# Mutations in a minibinder against a PaaX-like protein

The target was the transcriptional repressor PaaX-like central Cas2-like domain-containing protein.

Target sequence: MENKITKNIFSIIDQIMTAGQTIFSRRSLLSKLNEISELDSKGCRYVNQTIKRVQERKWIDMVERKGKIFYRVTPLGAKKVNEYKFKELKISSKKWDGWWRIIVFDIPETKRFGRDVLRDKLKYLGVYSLQKSVFICPFDCQEVIMTLADFYGISEYLEIFLARSIGRREREIRKHFGI

Starting binder sequence: GDEEMLKQIKLMEEDIEKLRKAKTEKDAQRYMRSLLGHFSELRKLVFRHGLDNKDVKEKIKKVLGEASEVIEKYGMPFSPQVNAFYQFYMLLKN

Folding the sequences together gives this model.
Amino acid sequence: MENKITKNIFSIIDQIMTAGQTIFSRRSLLSKLNEISELDSKGCRYVNQTIKRVQERKWIDMVERKGKIFYRVTPLGAKKVNEYKFKELKISSKKWDGWWRIIVFDIPETKRFGRDVLRDKLKYLGVYSLQKSVFICPFDCQEVIMTLADFYGISEYLEIFLARSIGRREREIRKHFGI
Amino acid sequence: GDEEMLKQIKLMEEDIEKLRKAKTEKDAQRYMRSLLGHFSELRKLVFRHGLDNKDVKEKIKKVLGEASEVIEKYGMPFSPQVNAFYQFYMLLKN
């Protein structure tokens, strides 16, 4: 319960930062948390405790604006959220749902750093390299891959397609993934 | 390429030293904006030219680590530049 609520708070703070926002209200945070996790009274106590802890650690601070109290993410908070995001980058499900994820990218030479690092990280995560810019994964990997692409600044050059079949090499590739 | 990156690294190092010695909050804020500006240019150069030179890569990791320390210490308000800094820092650190 406590770890799940902490993860959800970090996710909401990440959404706020990604949208370019600098300030948010406590009410807005609680509303978003309730939508995600459907809080009971025990969950609400954990949320209050977690917000207090995050504030005491200086990951957020308090700002008064037009007589109302808001919060903003601090640089330390931004660091912690990004550290957490990166730690959670893994393909967690190894259960095949019968769909192939085909990751295709056409990244311009002006962004070659992001292209090269993405290629290396996909191989590290165990995603199968069919071609230099075509990768295949049977597992639910879309969120992880798009998060990586965001980190590398190349998400607009990447597409993920779903397919039931991947052609003549399917038997070889199923063997690679143990499915 | 590499020469341009090394120039930005040096400018960042200079701003970091000024931040460590800053006596007023106003001066620290000015040096911080300069630091993040040079970071932005360094990031653009890395994306444009790649990072094939191992020595340059290690120097970038070092200056980003030092920048992270002063950014945390001074506690400046969140901005998209601070978020972009930590995203890039995590990318190179790992």

All structures and binding outcomes here were predicted by a model, not measured in an experiment.

## 1. Binder position 77

Mutating proline 77 to tryptophan made the binder more likely to bind than the starting design, by the model. Both residues lay against the target's Arg72 from a binder loop, so the contacts did not explain the gain. A broader ring or a freer backbone may have helped. This variant became the reference, the design on which further mutations were made and judged.

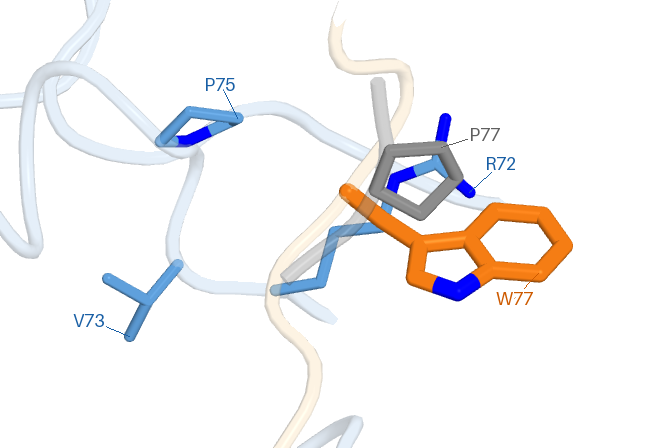
Proline 77 (gray) to tryptophan (orange), with target Arg72, Val73 and Pro75 in blue. Throughout, dashed lines are the polar contacts of just the one model drawn; the discussion ignores those that don't recur across predictions.

## 2. Binder position 78

Changing phenylalanine 78 to tyrosine left the predicted likelihood of binding about the same. This loop residue still touched target Met17, Gln21 and Val73 and kept its backbone hydrogen bond to Val73. It traded target Gly20 for Thr22 and added a hydrogen bond to the Met17 backbone, without evident benefit. The reference kept Phe78.

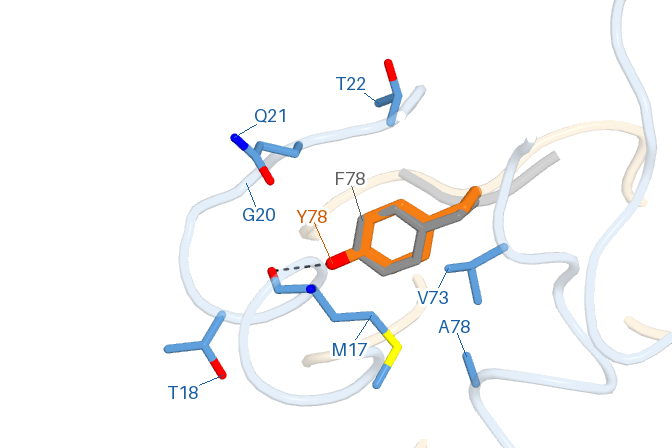
Phenylalanine 78 to tyrosine, with target Met17, Gln21, Thr22 and Val73.

## 3. Binder position 90

With methionine 90 mutated to threonine, the model found binding about as likely as before. In helix 4, methionine had rested on target Asn82 and Glu83, whereas threonine met target Phe86. The binder's Tyr86 also reached target Pro75. These gains and losses may have balanced, and Met90 stayed.

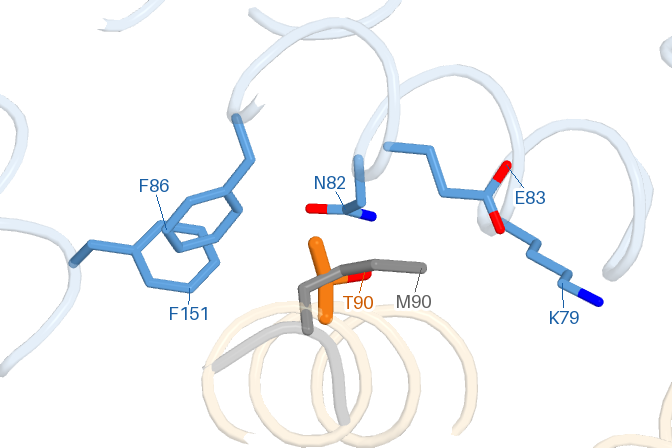
Methionine 90 to threonine, with target Asn82, Glu83 and Phe86.

## 4. Binder position 49

Histidine 49 to tyrosine made little difference to predicted binding and was not kept. This helix 2 position hydrogen-bonded to target Arg112 through its backbone in both designs, which probably explained why the side chain could be exchanged.

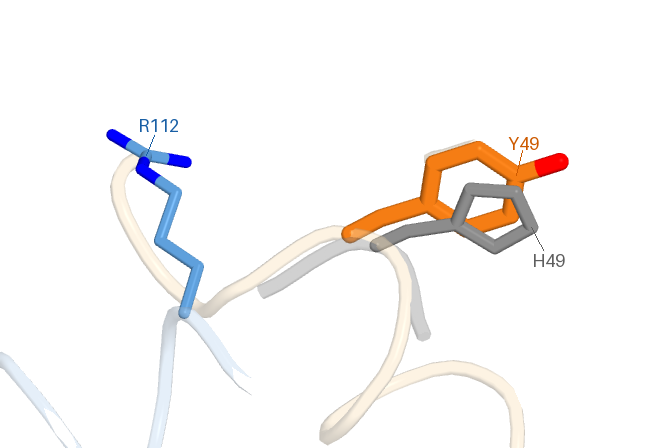
Histidine 49 to tyrosine, with target Arg112.

## 5. Binder positions 86 and 87

Tyrosine 86 to isoleucine, together with glutamine 87 to methionine, made binding far less likely by the model. In the reference's helix 4, Tyr86 lay against target Ala78, Lys79 and Asn82, and Gln87 against target Phe151. The variant could not be placed confidently on the target and was dropped. Losing the broad tyrosine ring was a plausible cause, but neither mutation was tested alone.

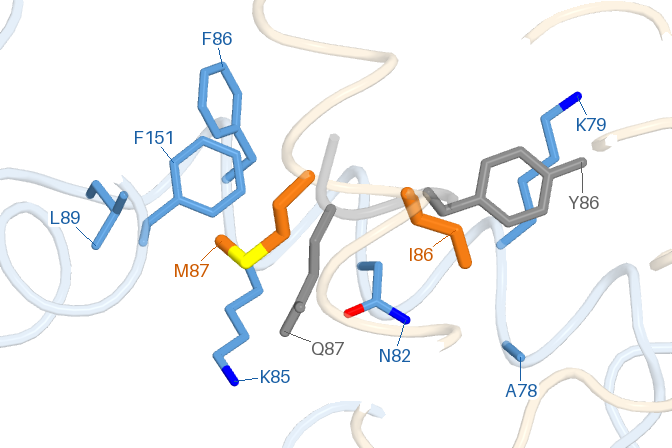
Tyrosine 86 to isoleucine and glutamine 87 to methionine, with target Ala78, Lys79, Asn82 and Phe151.

## 6. Binder position 90

The variant carrying methionine 90 to phenylalanine was more likely to bind, according to the model. The ring kept methionine's contacts with target Asn82 and Glu83 and added Lys79 and Phe86, apparently spanning a helical surface that methionine and threonine each covered only partly. Elsewhere, binder Phe47 gained contact with target Tyr152, while binder Glu72 stopped packing against target Lys79. This became the reference, with Trp77 and Phe90.

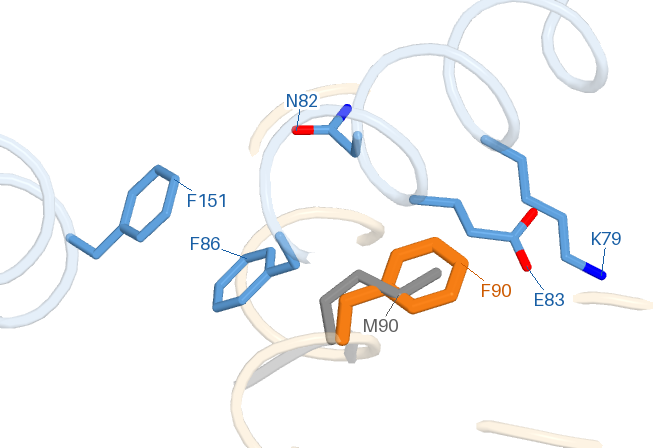
Methionine 90 to phenylalanine, with target Lys79, Asn82, Glu83 and Phe86.

## 7. Binder positions 71 and 86

Combining isoleucine 71 to lysine with tyrosine 86 to phenylalanine sharply lowered the predicted chance of binding. Ile71, in helix 3, had touched target Pro75, and Tyr86 had covered target Ala78, Lys79 and Asn82. No reliable complex emerged for the variant. A charge beside the nonpolar proline, the missing tyrosine hydroxyl, or both could have been responsible. The reference stood.

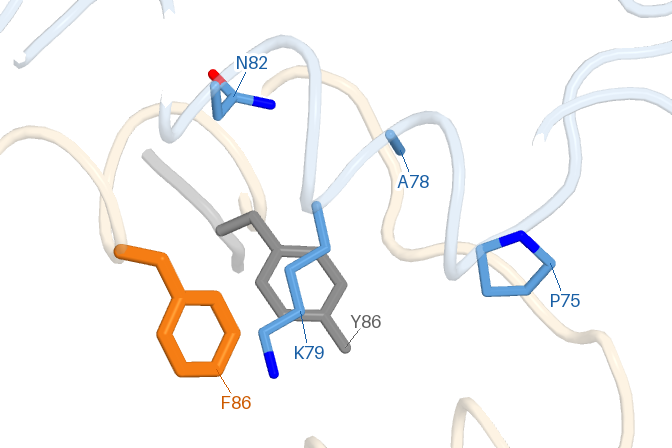
Tyrosine 86 to phenylalanine, with the variant laid onto the earlier design's pose beside target Pro75, Ala78, Lys79 and Asn82.

## 8. Binder positions 86 and 91

The model judged tyrosine 86 to glutamate plus leucine 91 to tryptophan far less likely to bind. It gave no dependable arrangement of the two proteins, and neither mutation was kept. Glutamate removed the ring that had lain on target Ala78, Lys79 and Asn82. Tryptophan may have crowded the aromatic patch of target Phe86, Phe113 and Tyr152, which Leu91 had reached from helix 4. The two effects could not be separated.

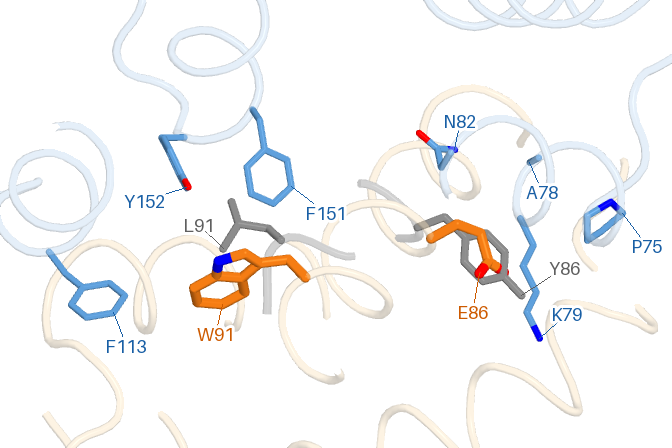
Tyrosine 86 to glutamate and leucine 91 to tryptophan, with target Ala78, Lys79, Asn82, Phe113 and Tyr152.

## 9. Binder positions 83 and 90

Asparagine 83 to glutamate and phenylalanine 90 to proline together left the binder much less likely to bind, by the model. Asn83 had touched target Met17 and hydrogen-bonded to target Asn82, which Phe90 also covered. The variant's position on the target was uncertain. Proline lacks a backbone amide hydrogen and may have distorted helix 4, while glutamate may have disrupted the hydrogen bond. Both were discarded.

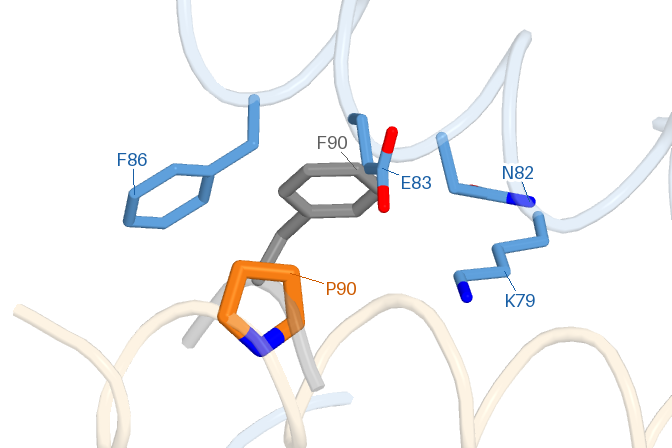
Phenylalanine 90 to proline, with target Lys79, Asn82, Glu83 and Phe86.

## 10. Binder positions 78 and 90

Pairing phenylalanine 78 to leucine with phenylalanine 90 to serine made binding less likely in the prediction. Leu78 held no consistent contact, giving up the loop's packing around target Met17 and its backbone bond to target Val73. Ser90 retained only target Asn82. Either lost ring could have mattered, and new contacts from binder Met76 and Leu91 did not appear to compensate. The reference was unchanged.

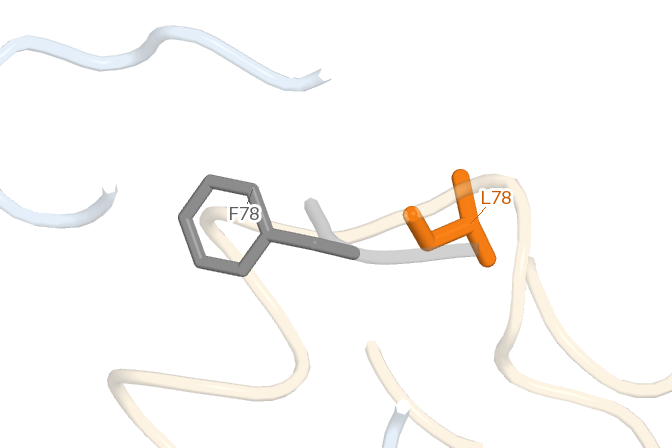
Phenylalanine 78 to leucine, with the old binder laid onto the new pose and no target residue near enough to draw.

## 11. Binder position 83

After mutation of asparagine 83 to valine, the model rated binding far less likely. Valine still touched target Met17, but its nonpolar side chain could not hydrogen-bond to target Asn82. The backbone bond between binder Phe78 and target Val73 also disappeared, although binder Ser68 gained a hydrogen bond to target Lys79. This single mutation suggested that asparagine's amide helped seat the binder, and Asn83 was retained.

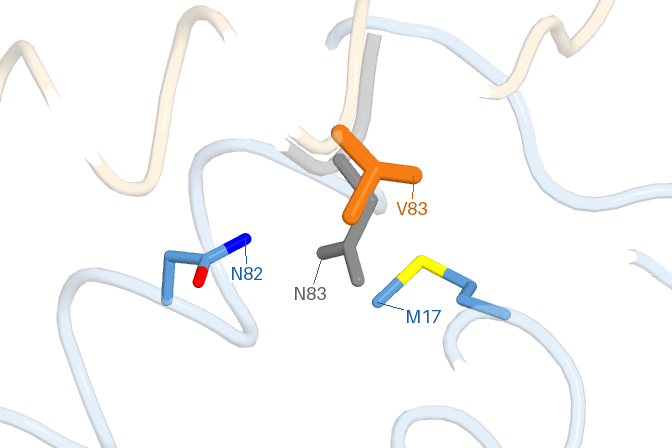
Asparagine 83 to valine, with target Met17 and Asn82.

## 12. Binder positions 68 and 77

Serine 68 to aspartate with tryptophan 77 to tyrosine gave a variant about as likely to bind as the reference, by the model. In helix 3, Asp68 formed a salt bridge with target Lys79, which serine had only grazed. Tyr77 lost tryptophan's contact with target Arg72 and just brushed target Pro75. The effects may have cancelled or both been small, and neither mutation was carried forward.

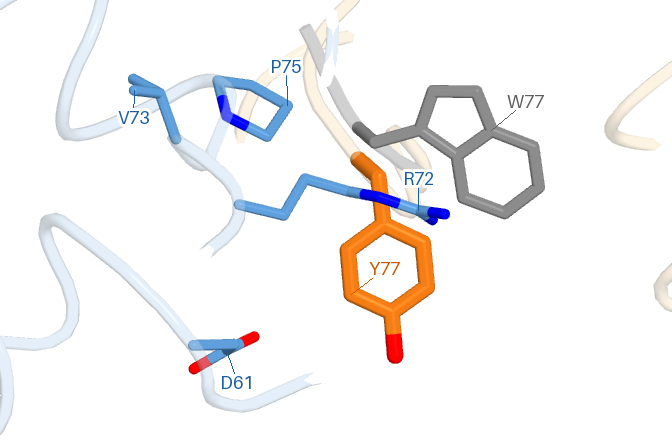
Tryptophan 77 to tyrosine, with target Asp61, Arg72, Val73 and Pro75.

## 13. Binder position 87

Mutating glutamine 87 to arginine left the modelled chance of binding essentially level. Arginine kept the contact with target Phe151 and formed salt bridges with target Asp14 and Asp150, but it also approached the positively charged target Lys85. Repulsion and the cost of stripping water from charges may have offset the attraction. Gln87 remained.

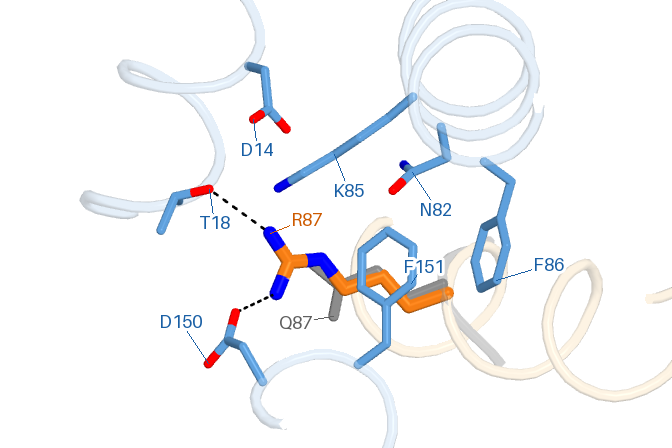
Glutamine 87 to arginine, with target Asp14, Lys85, Asp150 and Phe151.

## 14. Binder position 76

Methionine 76 to glutamine made binding neither more nor less likely to any clear degree, by the model. The loop methionine had only skimmed target Arg72 and Pro75, whereas glutamine settled against Pro75. Binder Ser79 gained contact with target Thr22, but binder Ile71, Trp77 and Phe78 lost target Pro75, Arg72 and Met17, respectively. The packing seemed merely redistributed, and the reference stayed.

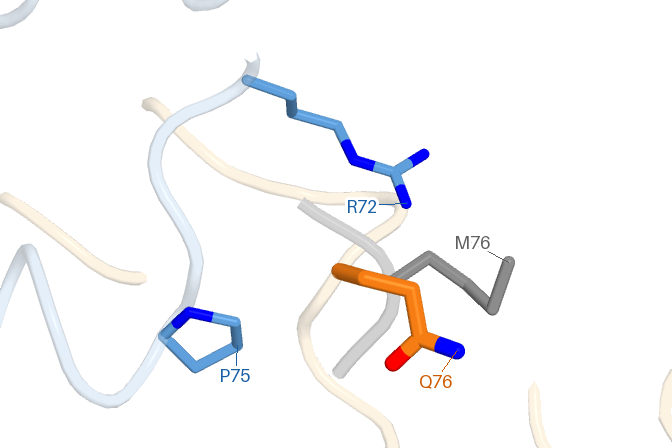
Methionine 76 to glutamine, with target Arg72 and Pro75.

## 15. Binder position 91

Changing leucine 91 to alanine left the binder about equally likely to bind in the model. Alanine kept target Phe86 and exchanged target Phe113 and Tyr152 for Phe151. Binder Asn94 gained a backbone hydrogen bond to target Lys121, while binder Ile71 left target Pro75. Leucine's bulk thus appeared dispensable, though the variant did not replace the reference.

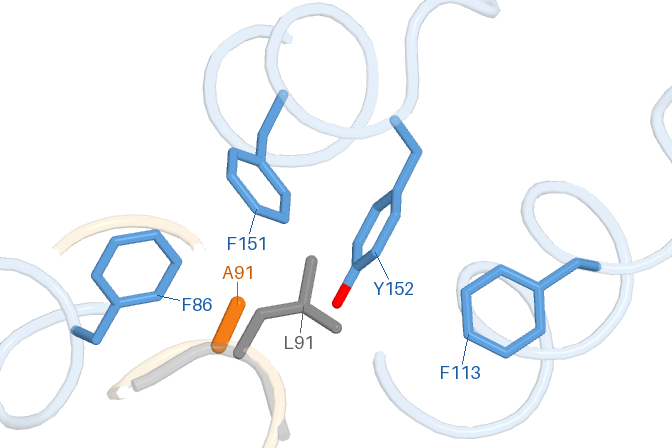
Leucine 91 to alanine, with target Phe86, Phe113, Phe151 and Tyr152.

## 16. Binder positions 79 and 91

Serine 79 to isoleucine, combined with leucine 91 to alanine, made binding more likely by the model. Serine, at the start of helix 4, had made no lasting contact, but isoleucine nestled against target Thr22, Val73, Thr74 and Pro75. Ala91 again met target Phe86 and Phe151. Binder Met76 gained target Pro75, while binder Leu51, Ile71 and Trp77 lost contacts.

Because Ala91 alone had changed little, the gain probably came from isoleucine covering that surface with a branched nonpolar side chain, although it may have needed Ala91 alongside it. Both mutations were kept.

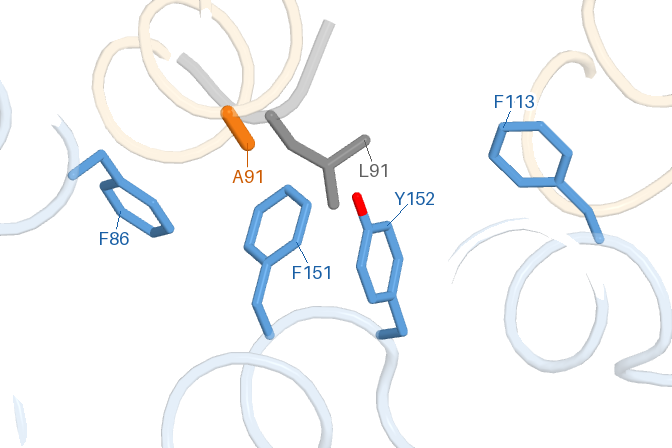
Leucine 91 to alanine in the double variant, with target Phe86, Phe113, Phe151 and Tyr152.

## The resulting design and what the predictions favored

Variant 16 was the best overall and, by the model, far more likely to bind than the start. It carried Trp77, Ile79, Phe90 and Ala91, and its interface was predicted with confidence.

Final binder sequence: GDEEMLKQIKLMEEDIEKLRKAKTEKDAQRYMRSLLGHFSELRKLVFRHGLDNKDVKEKIKKVLGEASEVIEKYGMWFIPQVNAFYQFYFALKN

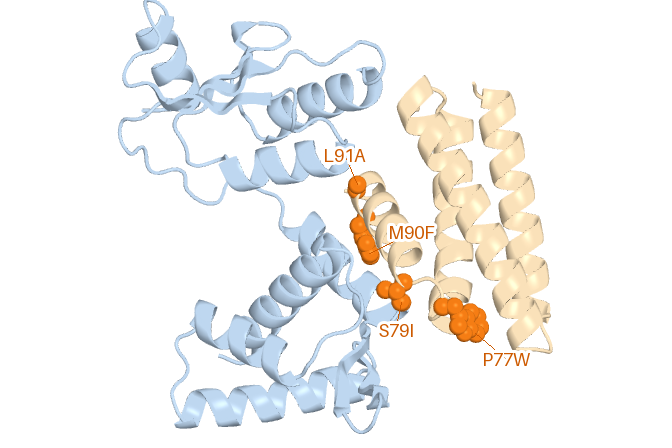
The whole final complex, with the target pale blue, the binder pale orange and side chains that differ from the start as orange spheres.

The predictions favored an interface carried by binder helix 4. Its preferred residues were a branched nonpolar side chain at 79 against target Thr22 and Val73 to Pro75, asparagine at 83 to hydrogen-bond with target Asn82, and an aromatic ring at 90 across target Lys79, Asn82, Glu83 and Phe86. Binder Tyr86 also seemed worth preserving: every variant replacing it fared far worse, though each carried a second mutation.

Around this core, binder Val46 and Phe47 covered target Phe113, and binder Glu72 formed a salt bridge with target Lys79, but these were never varied. Tryptophan was favored over proline at binder position 77, although neither it nor Phe78 remained among the final contacts. Binder positions 49, 76, 78, 87 and 91 each tolerated a substitution, and added salt bridges brought no clear predicted gain.

The clearest thing to avoid was trading the amide of binder Asn83 for a nonpolar side chain such as valine. Paired mutations argued more tentatively against a charge at binder position 71 or 86, leucine at 78, proline or serine at 90, and tryptophan at 91.